The target is a putative pterin-4-alpha-carbinolamine dehydratase from Sulfolobales, possibly one domain of the full protein.

Target sequence: MSGISSKELEELKINGWIVLENGKKIKKEFRFKDFKQSVDFLKDIQPSADALDHHPDVCVYYNRVVVELTTHDVGGLTDLDYKLAIKLDELYKMKTS

Starting binder, a 123-residue nanobody (VHH): QVKLEESGGGSVQAGGSLRLSCAASGHIPSSYTMGWFRQVPGKEREGVARISNKRGIIWYADSVRDRFTISQDNAKNTVYLQMNSLKLEDTAIYYCTLIVRNPYNPDIATYVWGQGTQVTVSS

Co-folded model of the target and the binder:
Amino acid sequence: MSGISSKELEELKINGWIVLENGKKIKKEFRFKDFKQSVDFLKDIQPSADALDHHPDVCVYYNRVVVELTTHDVGGLTDLDYKLAIKLDELYKMKTS
Amino acid sequence: QVKLEESGGGSVQAGGSLRLSCAASGHIPSSYTMGWFRQVPGKEREGVARISNKRGIIWYADSVRDRFTISQDNAKNTVYLQMNSLKLEDTAIYYCTLIVRNPYNPDIATYVWGQGTQVTVSS
Repeated sequence: MSGISSKELEELKINGWIVLENGKKIKKEFRFKDFKQSVDFLKDIQPSADALDHHPDVCVYYNRVVVELTTHDVGGLTDLDYKLAIKLDELYKMKTS
Repeated sequence: QVKLEESGGGSVQAGGSLRLSCAASGHIPSSYTMGWFRQVPGKEREGVARISNKRGIIWYADSVRDRFTISQDNAKNTVYLQMNSLKLEDTAIYYCTLIVRNPYNPDIATYVWGQGTQVTVSS
């Protein structure tokens, strides 16, 4: 398991992830039709996070879910953050297309 | 209470390789991260590579990715840094560290530092 590459980080930025704390954290806001969809999205995250043994920081504001990812073990971004971010983007696309 | 014993530094020509070792002893916590920072005189210390003992999670600075490899022997509480394709800019004092993060607030961390090992890369 290694840290995130510059190429992977650029891919995430293109997909709407914002890089914070000088490259140590990423953040994205997911927007939904209503509160129910926000809750459903949060529920859908759990199996993917559990499978990776890697879990996000999440805030829910009605129809918006704000997700932050970092790997606390090493105080920065790793491949786990990349994999989970990609999964979240896939889940969002499925839920909102 | 935790002691770090470093070895493996020295001088090498650009393009060469060196391997650093760091062994922890004493009252070692069950969960920790070990790795290296480096410092060029007059500049701030910068992180090079880290590995967590429990999950084996690895982090590398962008400047060393694909050239340096960190690994661990948890039975010996020892980490190794294989440094390949060394560049003039890798010249620095390399400090081994052992990092313990507060389990309830991981922004709070305690660092134990080794004595530092000189790595010199010449053309």

The site comprised mainly the target's N-terminal residues, a loop at Asp53 and His54, and the helical turns and loop from Thr71 to Leu80. Numbering is sequential along each chain, and all edits were to the binder. Every structure, and the effect of every edit, was inferred from computational predictions rather than measured.

## Design 1

Threonine 33 to lysine (CDR1), serine 52 to arginine (CDR2) and proline 106 to asparagine (CDR3) were applied to the starting design, which had no reliable placement on the target and so no known contacts. The set was predicted to be harmful. The binding mode remained uncertain, leaving no structural explanation.

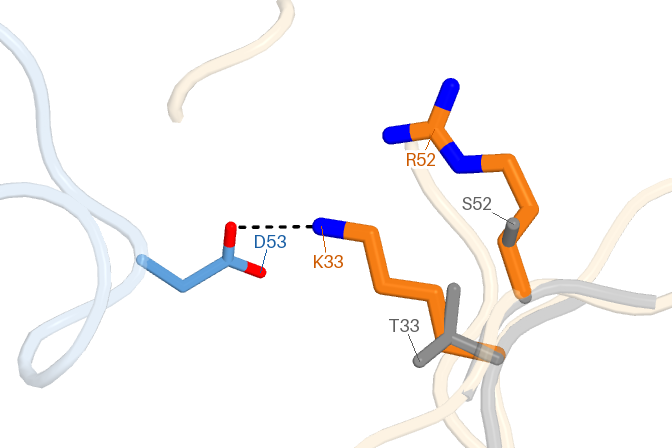
Serine 52 to arginine and threonine 33 to lysine near target Asp53, with old side chains gray, new ones orange and target residues blue. Each close-up shows one of several predicted models, with close polar atoms joined by dashes; the description keeps to bonds found in a majority of the models.

## Design 2

Arginine 55 to glutamate, isoleucine 57 to methionine and isoleucine 58 to tyrosine changed CDR2 of the same unplaced binder. This design came out behind in the prediction. It reversed a charge and enlarged a side chain, but gave no dependable pose in which to judge either.

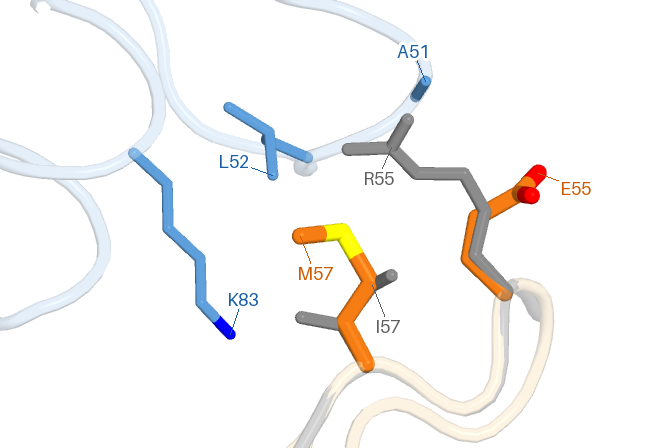
Isoleucine 57 to methionine and arginine 55 to glutamate, with target Ala51, Leu52 and Lys83.

## Design 3

Serine 52 to arginine was tried again on the start, with isoleucine 57 to leucine and, in CDR3, arginine 101 to lysine. Together they were predicted to destabilize the complex. Again, no contacts were trustworthy enough to say why.

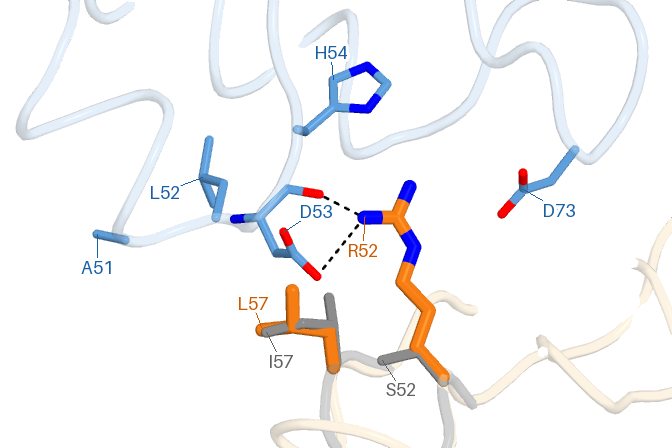
Isoleucine 57 to leucine and serine 52 to arginine, with target Asp53, His54 and Asp73.

## Design 4

Serine 52 to asparagine, glycine 56 to asparagine and isoleucine 58 to leucine altered CDR2 positions whose partners were still unknown. The prediction put this design behind the start. The added amides brought no defined interface.

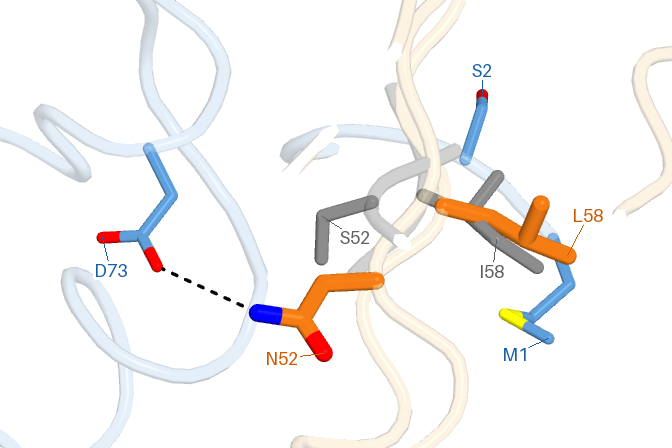
Isoleucine 58 to leucine and serine 52 to asparagine, with target Met1, Ser2 and Asp73.

## Design 5

Threonine 33 to valine, glycine 56 to tyrosine and isoleucine 57 to alanine were also made on the unplaced start. They were predicted to be helpful, and this became the best design so far.

A defined pose appeared. Val33 rested against target Asp73 and Val74, Ala57 lay against target Thr78, and Tyr56 had no consistent partner. Swapping a hydroxyl for a methyl may have suited the nonpolar Val74, and alanine may have let CDR2 approach more closely, though no edit was tested alone.

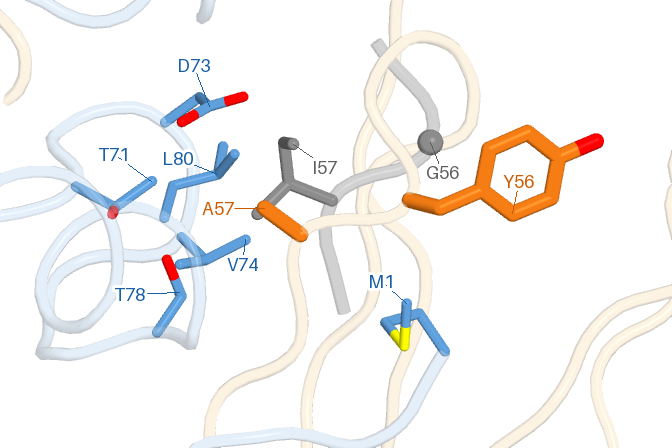
Isoleucine 57 to alanine and glycine 56 to tyrosine, with target Met1, Val74, Thr78 and Leu80.

## Design 6

Arginine 55 to valine, alanine 57 to tyrosine and proline 106 to leucine were made on design 5. Arg55 had formed a salt bridge with target Asp73 and hydrogen bonds to His54 and the Asp53 backbone. Ala57 had touched target Thr78, and Pro106 target His72.

The edits were predicted to be very harmful, and the pose became uncertain. Valine could supply none of arginine's polar bonds, and tyrosine may have been too large beside Thr78.

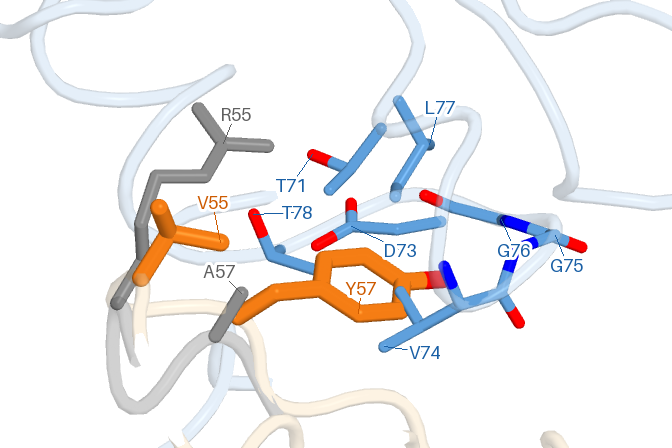
Arginine 55 to valine and alanine 57 to tyrosine, overlaid on the earlier pose with target Asp73, Val74 and Thr78.

## Design 7

This design combined isoleucine 51 to valine, arginine 55 to histidine and isoleucine 58 to lysine. Ile51 had grazed target Val74, Arg55 had bonded to target Asp53, His54 and Asp73, and Ile58 had leaned on target Ser2 and Gly3. It came out behind in the prediction, with no reliable placement. Histidine, shorter and mostly neutral, was probably a poor substitute beside the aspartates.

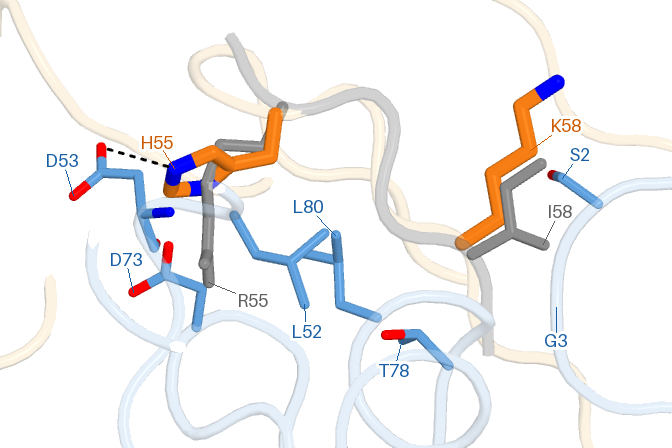
Arginine 55 to histidine and isoleucine 58 to lysine, with target Ser2, Gly3, Asp53 and Asp73.

## Design 8

Valine 33 to histidine and serine 52 to arginine changed residues facing target Asp73 and Val74, which Ser52 had only brushed. Isoleucine 58 to serine changed the contact with target Ser2 and Gly3. The combination was predicted to destabilize the complex greatly. No clear pose survived, perhaps because two larger side chains crowded the same patch.

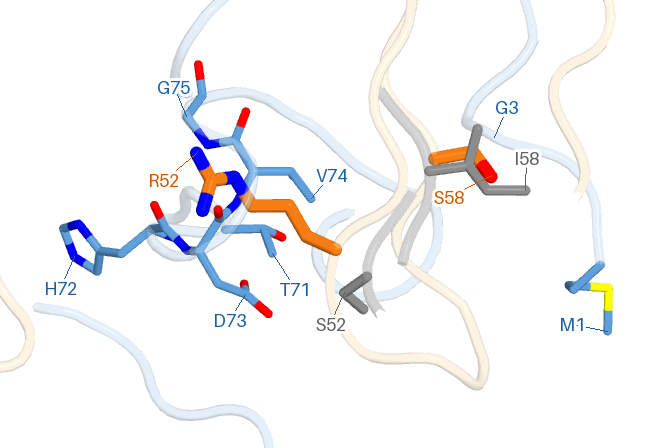
Isoleucine 58 to serine and serine 52 to arginine, overlaid on the earlier pose with target Gly3, Asp73 and Val74.

## Design 9

Arginine 55 to serine and alanine 57 to glycine shortened the residues that had met target Asp53, His54 and Asp73, and target Thr78, respectively. The pair was predicted to be harmful, and the binder lost its defined position. Serine probably could not reach arginine's partners, while glycine gave up a methyl contact and may have loosened the loop.

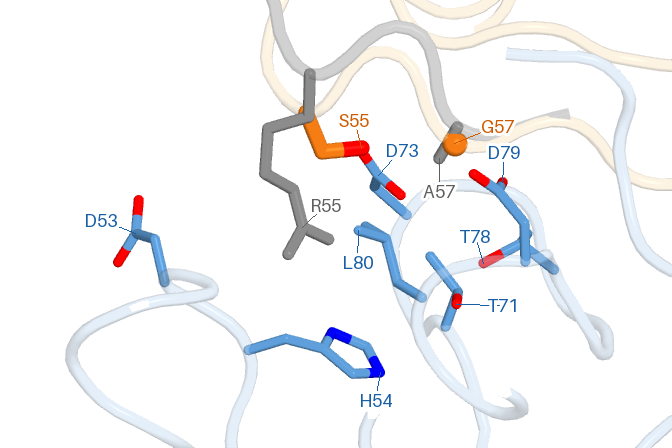
Arginine 55 to serine and alanine 57 to glycine, with target Asp53, His54, Asp73 and Thr78.

## Design 10

The edits were tryptophan 59 to tyrosine, arginine 101 to glutamine and proline 106 to leucine. Trp59 had covered target Val74, Gly76 and Leu77, Arg101 had lain along target Asp73 and hydrogen-bonded to its backbone, and Pro106 had met target His72. In the prediction the design fell behind, without a dependable pose. A smaller ring over the nonpolar patch or the lost charge near Asp73 could have been responsible.

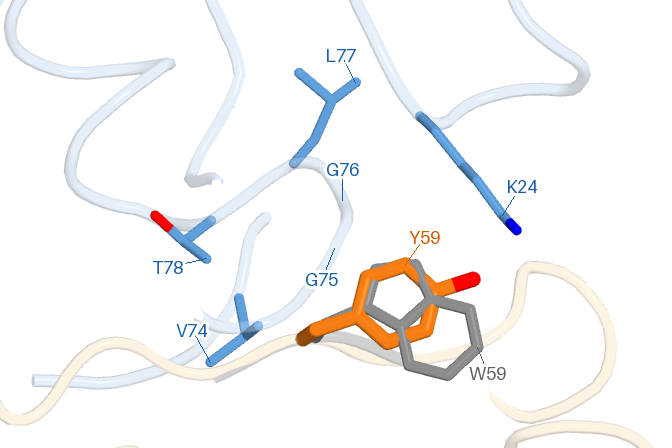
Tryptophan 59 to tyrosine, with target Val74, Gly76 and Leu77.

## Design 11

Arginine 55 to serine, isoleucine 58 to tryptophan and arginine 101 to lysine replaced both arginines that had bonded to target Asp73, along with the residue against target Ser2 and Gly3. This design came out far behind in the prediction and could not be placed reliably. Lysine kept the charge but lacked arginine's broad hydrogen-bonding group, and tryptophan may have crowded the target's N-terminus.

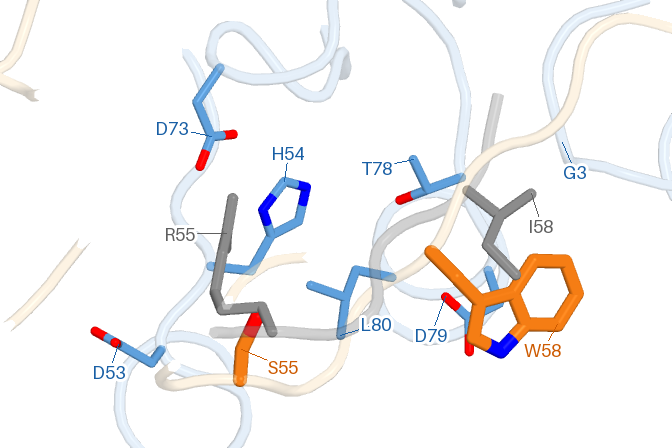
Isoleucine 58 to tryptophan and arginine 55 to serine, with target Gly3, Asp53, His54 and Asp73.

## Design 12

Isoleucine 58 to leucine, arginine 101 to histidine and proline 106 to leucine changed the contacts with target Ser2 and Gly3, Asp73, and His72, in that order. The set was predicted to be harmful, leaving the pose unresolved. Histidine may have fallen short of the Asp73 backbone, or losing proline may have relaxed CDR3.

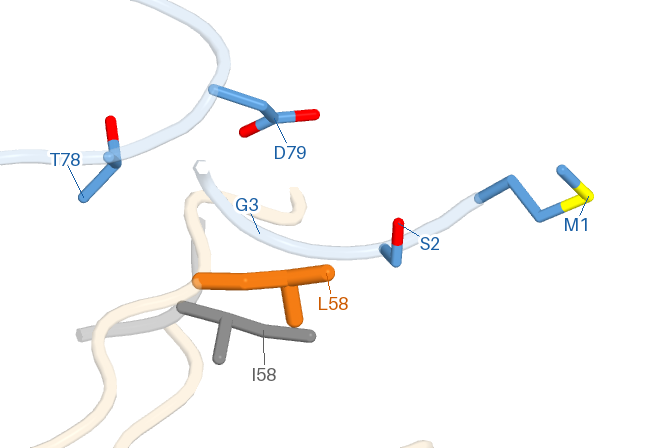
Isoleucine 58 to leucine, with target Met1, Ser2 and Gly3.

## Design 13

Isoleucine 58 to alanine trimmed the side chain against target Ser2 and Gly3, while tyrosine 104 to arginine changed a CDR3 residue with no lasting partner. The pair was predicted to stabilize the complex greatly, replacing design 5 as the best design so far.

Ala58 kept the Ser2 contact, and Arg104 still had no consistent partner. Elsewhere, Arg50 gained a hydrogen bond to the target's Gly75 backbone, Ser52 gained one to target Asp73, and Ala57 reached target Leu80. CDR2 may have settled closer, or the added charge may have suited the site's aspartates at a distance.

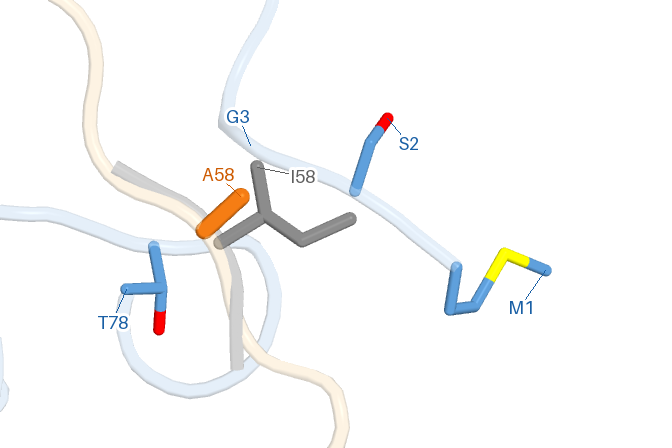
Isoleucine 58 to alanine, with target Met1, Ser2, Gly3 and Thr78.

## Design 14

Valine 33 to histidine, arginine 55 to glutamine and alanine 58 to histidine were made on design 13. Val33 had touched target Asp73 and Val74, Arg55 had bonded to target Asp53, His54 and Asp73, and Ala58 had met target Ser2. The prediction placed this design far behind, and the pose was no longer clear. Glutamine removed a charge, and the histidine rings may have fitted poorly.

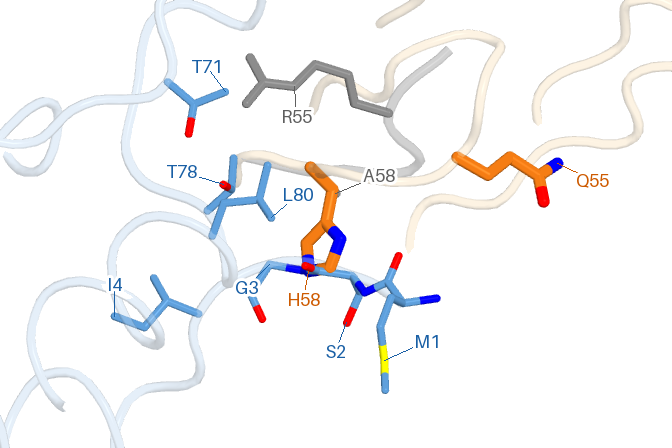
Arginine 55 to glutamine and alanine 58 to histidine, overlaid on the earlier pose with target Ser2, Thr78 and Leu80.

## Design 15

Tyrosine 56 to glycine and alanine 58 to isoleucine restored two starting residues. Tyr56 had skimmed target Ser2, and Ala58 had rested on it. The pair was predicted to be harmless but no improvement, so design 13 was kept.

Gly56 brushed target Met1, and Ile58 touched target Ser2 and Gly3. The Ser52 bond to target Asp73 and the Ala57 contact with target Leu80 disappeared at no apparent net cost. Design 13's gain may therefore have owed something to Arg104, although the contacts did not show how.

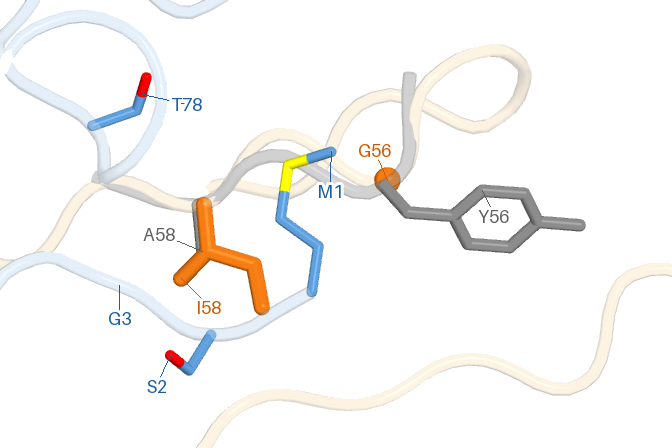
Alanine 58 to isoleucine and tyrosine 56 to glycine, with target Met1, Ser2 and Gly3.

## Design 16

This design carried serine 31 to glycine, arginine 50 to lysine and isoleucine 51 to phenylalanine. Ser31, in CDR1, had no regular partner. Arg50 had lain against target Val74 and bonded to the Val74 and Gly75 backbone, and Ile51 had grazed Val74. The design came out ahead in the prediction and became the best design so far.

Gly31 made no lasting contact, and Lys50 kept only the Val74 interactions. Phe51, Tyr56 and Ala58 gathered around target Met1, whose backbone gained a hydrogen bond from Tyr60. Ala58 left target Ser2, and Arg65 stopped resting on target Ile4. The aromatic ring probably helped form a hydrophobic seat for the methionine.

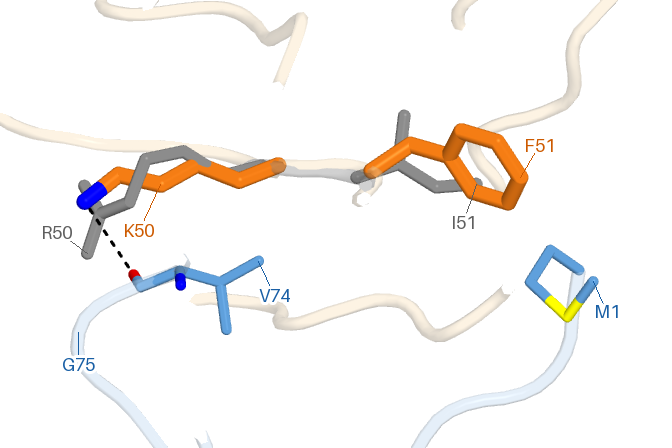
Arginine 50 to lysine and isoleucine 51 to phenylalanine, with target Met1, Val74 and Gly75.

## Design 17

Lysine 50 to arginine and phenylalanine 51 to isoleucine reverted the residues that had met target Val74 and Met1 in design 16, leaving Gly31 in place. The complex was predicted to be greatly destabilized.

Ile51 only skimmed target Ser2 and Val74, and the contacts around Met1 were lost. Arg50 regained the Gly75 bond but sat near the like charge of target Lys24. Ala58 returned to target Ser2, adding a backbone hydrogen bond, and Arg65 to target Ile4, without compensating. Lys50 and Phe51 thus appeared to matter as a pair, though their shares were not separated.

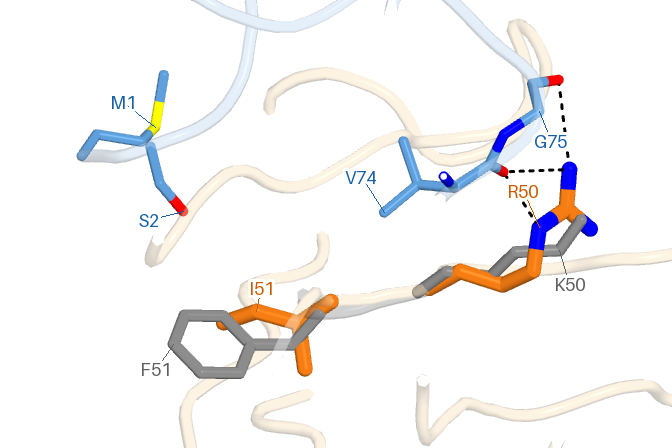
Lysine 50 to arginine and phenylalanine 51 to isoleucine, with target Met1, Ser2, Val74 and Gly75.

## Design 18

Lysine 54 to arginine changed a CDR2 residue without a consistent partner, and proline 106 to arginine changed one that had lightly touched target His72. The edits were predicted to be harmless, with no gain, and were not kept. Arg54 formed a salt bridge with target Asp73, and Arg106 lay against His72. Asp73 already had binder partners, so another may have added little.

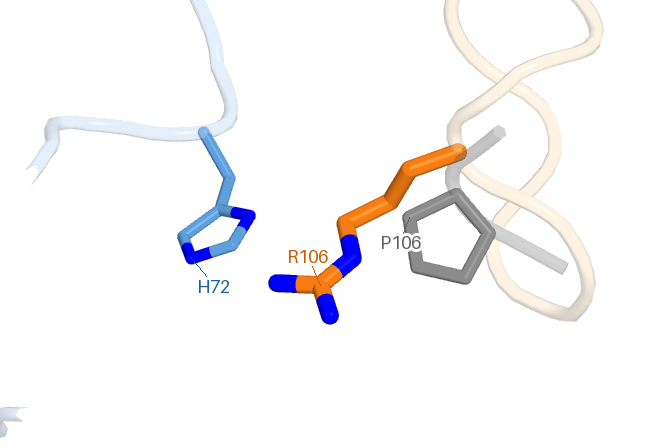
Proline 106 to arginine, with target His72.

## The final design

Design 16 was the best overall, with a confidently modelled interface, and came out far ahead of the start in the prediction. It carried Gly31, Val33, Lys50, Phe51, Tyr56, Ala57, Ala58 and Arg104.

Final sequence: QVKLEESGGGSVQAGGSLRLSCAASGHIPSGYVMGWFRQVPGKEREGVAKFSNKRYAAWYADSVRDRFTISQDNAKNTVYLQMNSLKLEDTAIYYCTLIVRNPRNPDIATYVWGQGTQVTVSS

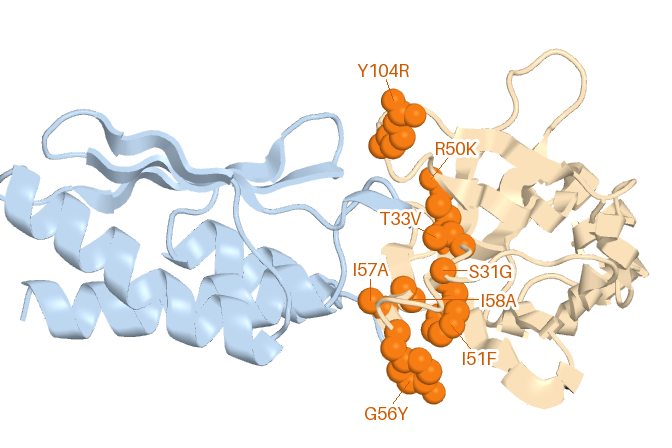
The final complex, with the target pale blue, the binder pale orange and side chains that differ from the start as orange spheres.

## What the target wanted

The predictions favored an interface led by CDR2. Nonpolar Val33 and the large ring of Trp59 covered the area around target Val74, with Lys50 bonding to its backbone and small Ala57 fitting against target Thr78 and Leu80. Ser52 and Arg101 hydrogen-bonded to target Asp73, and long, basic Arg55 reached the target's Asp53 backbone.

They also favored a hydrophobic seat for target Met1, built from Phe51, Tyr56 and Ala58. Framework residues Tyr60, Ile70, Arg65 and Asp66 held the target's N-terminal stretch through hydrogen bonds to its backbone. Arg104 accompanied a large predicted gain that its contacts did not explain.

The predictions argued against replacing Arg55 or Arg101, putting bulky side chains at 33, 52 or 57, and reverting 50 and 51 together. Each of those edits came with others, so the individual warnings remained inferences. Extra arginine contacts with target Asp73 and His72 brought no predicted benefit.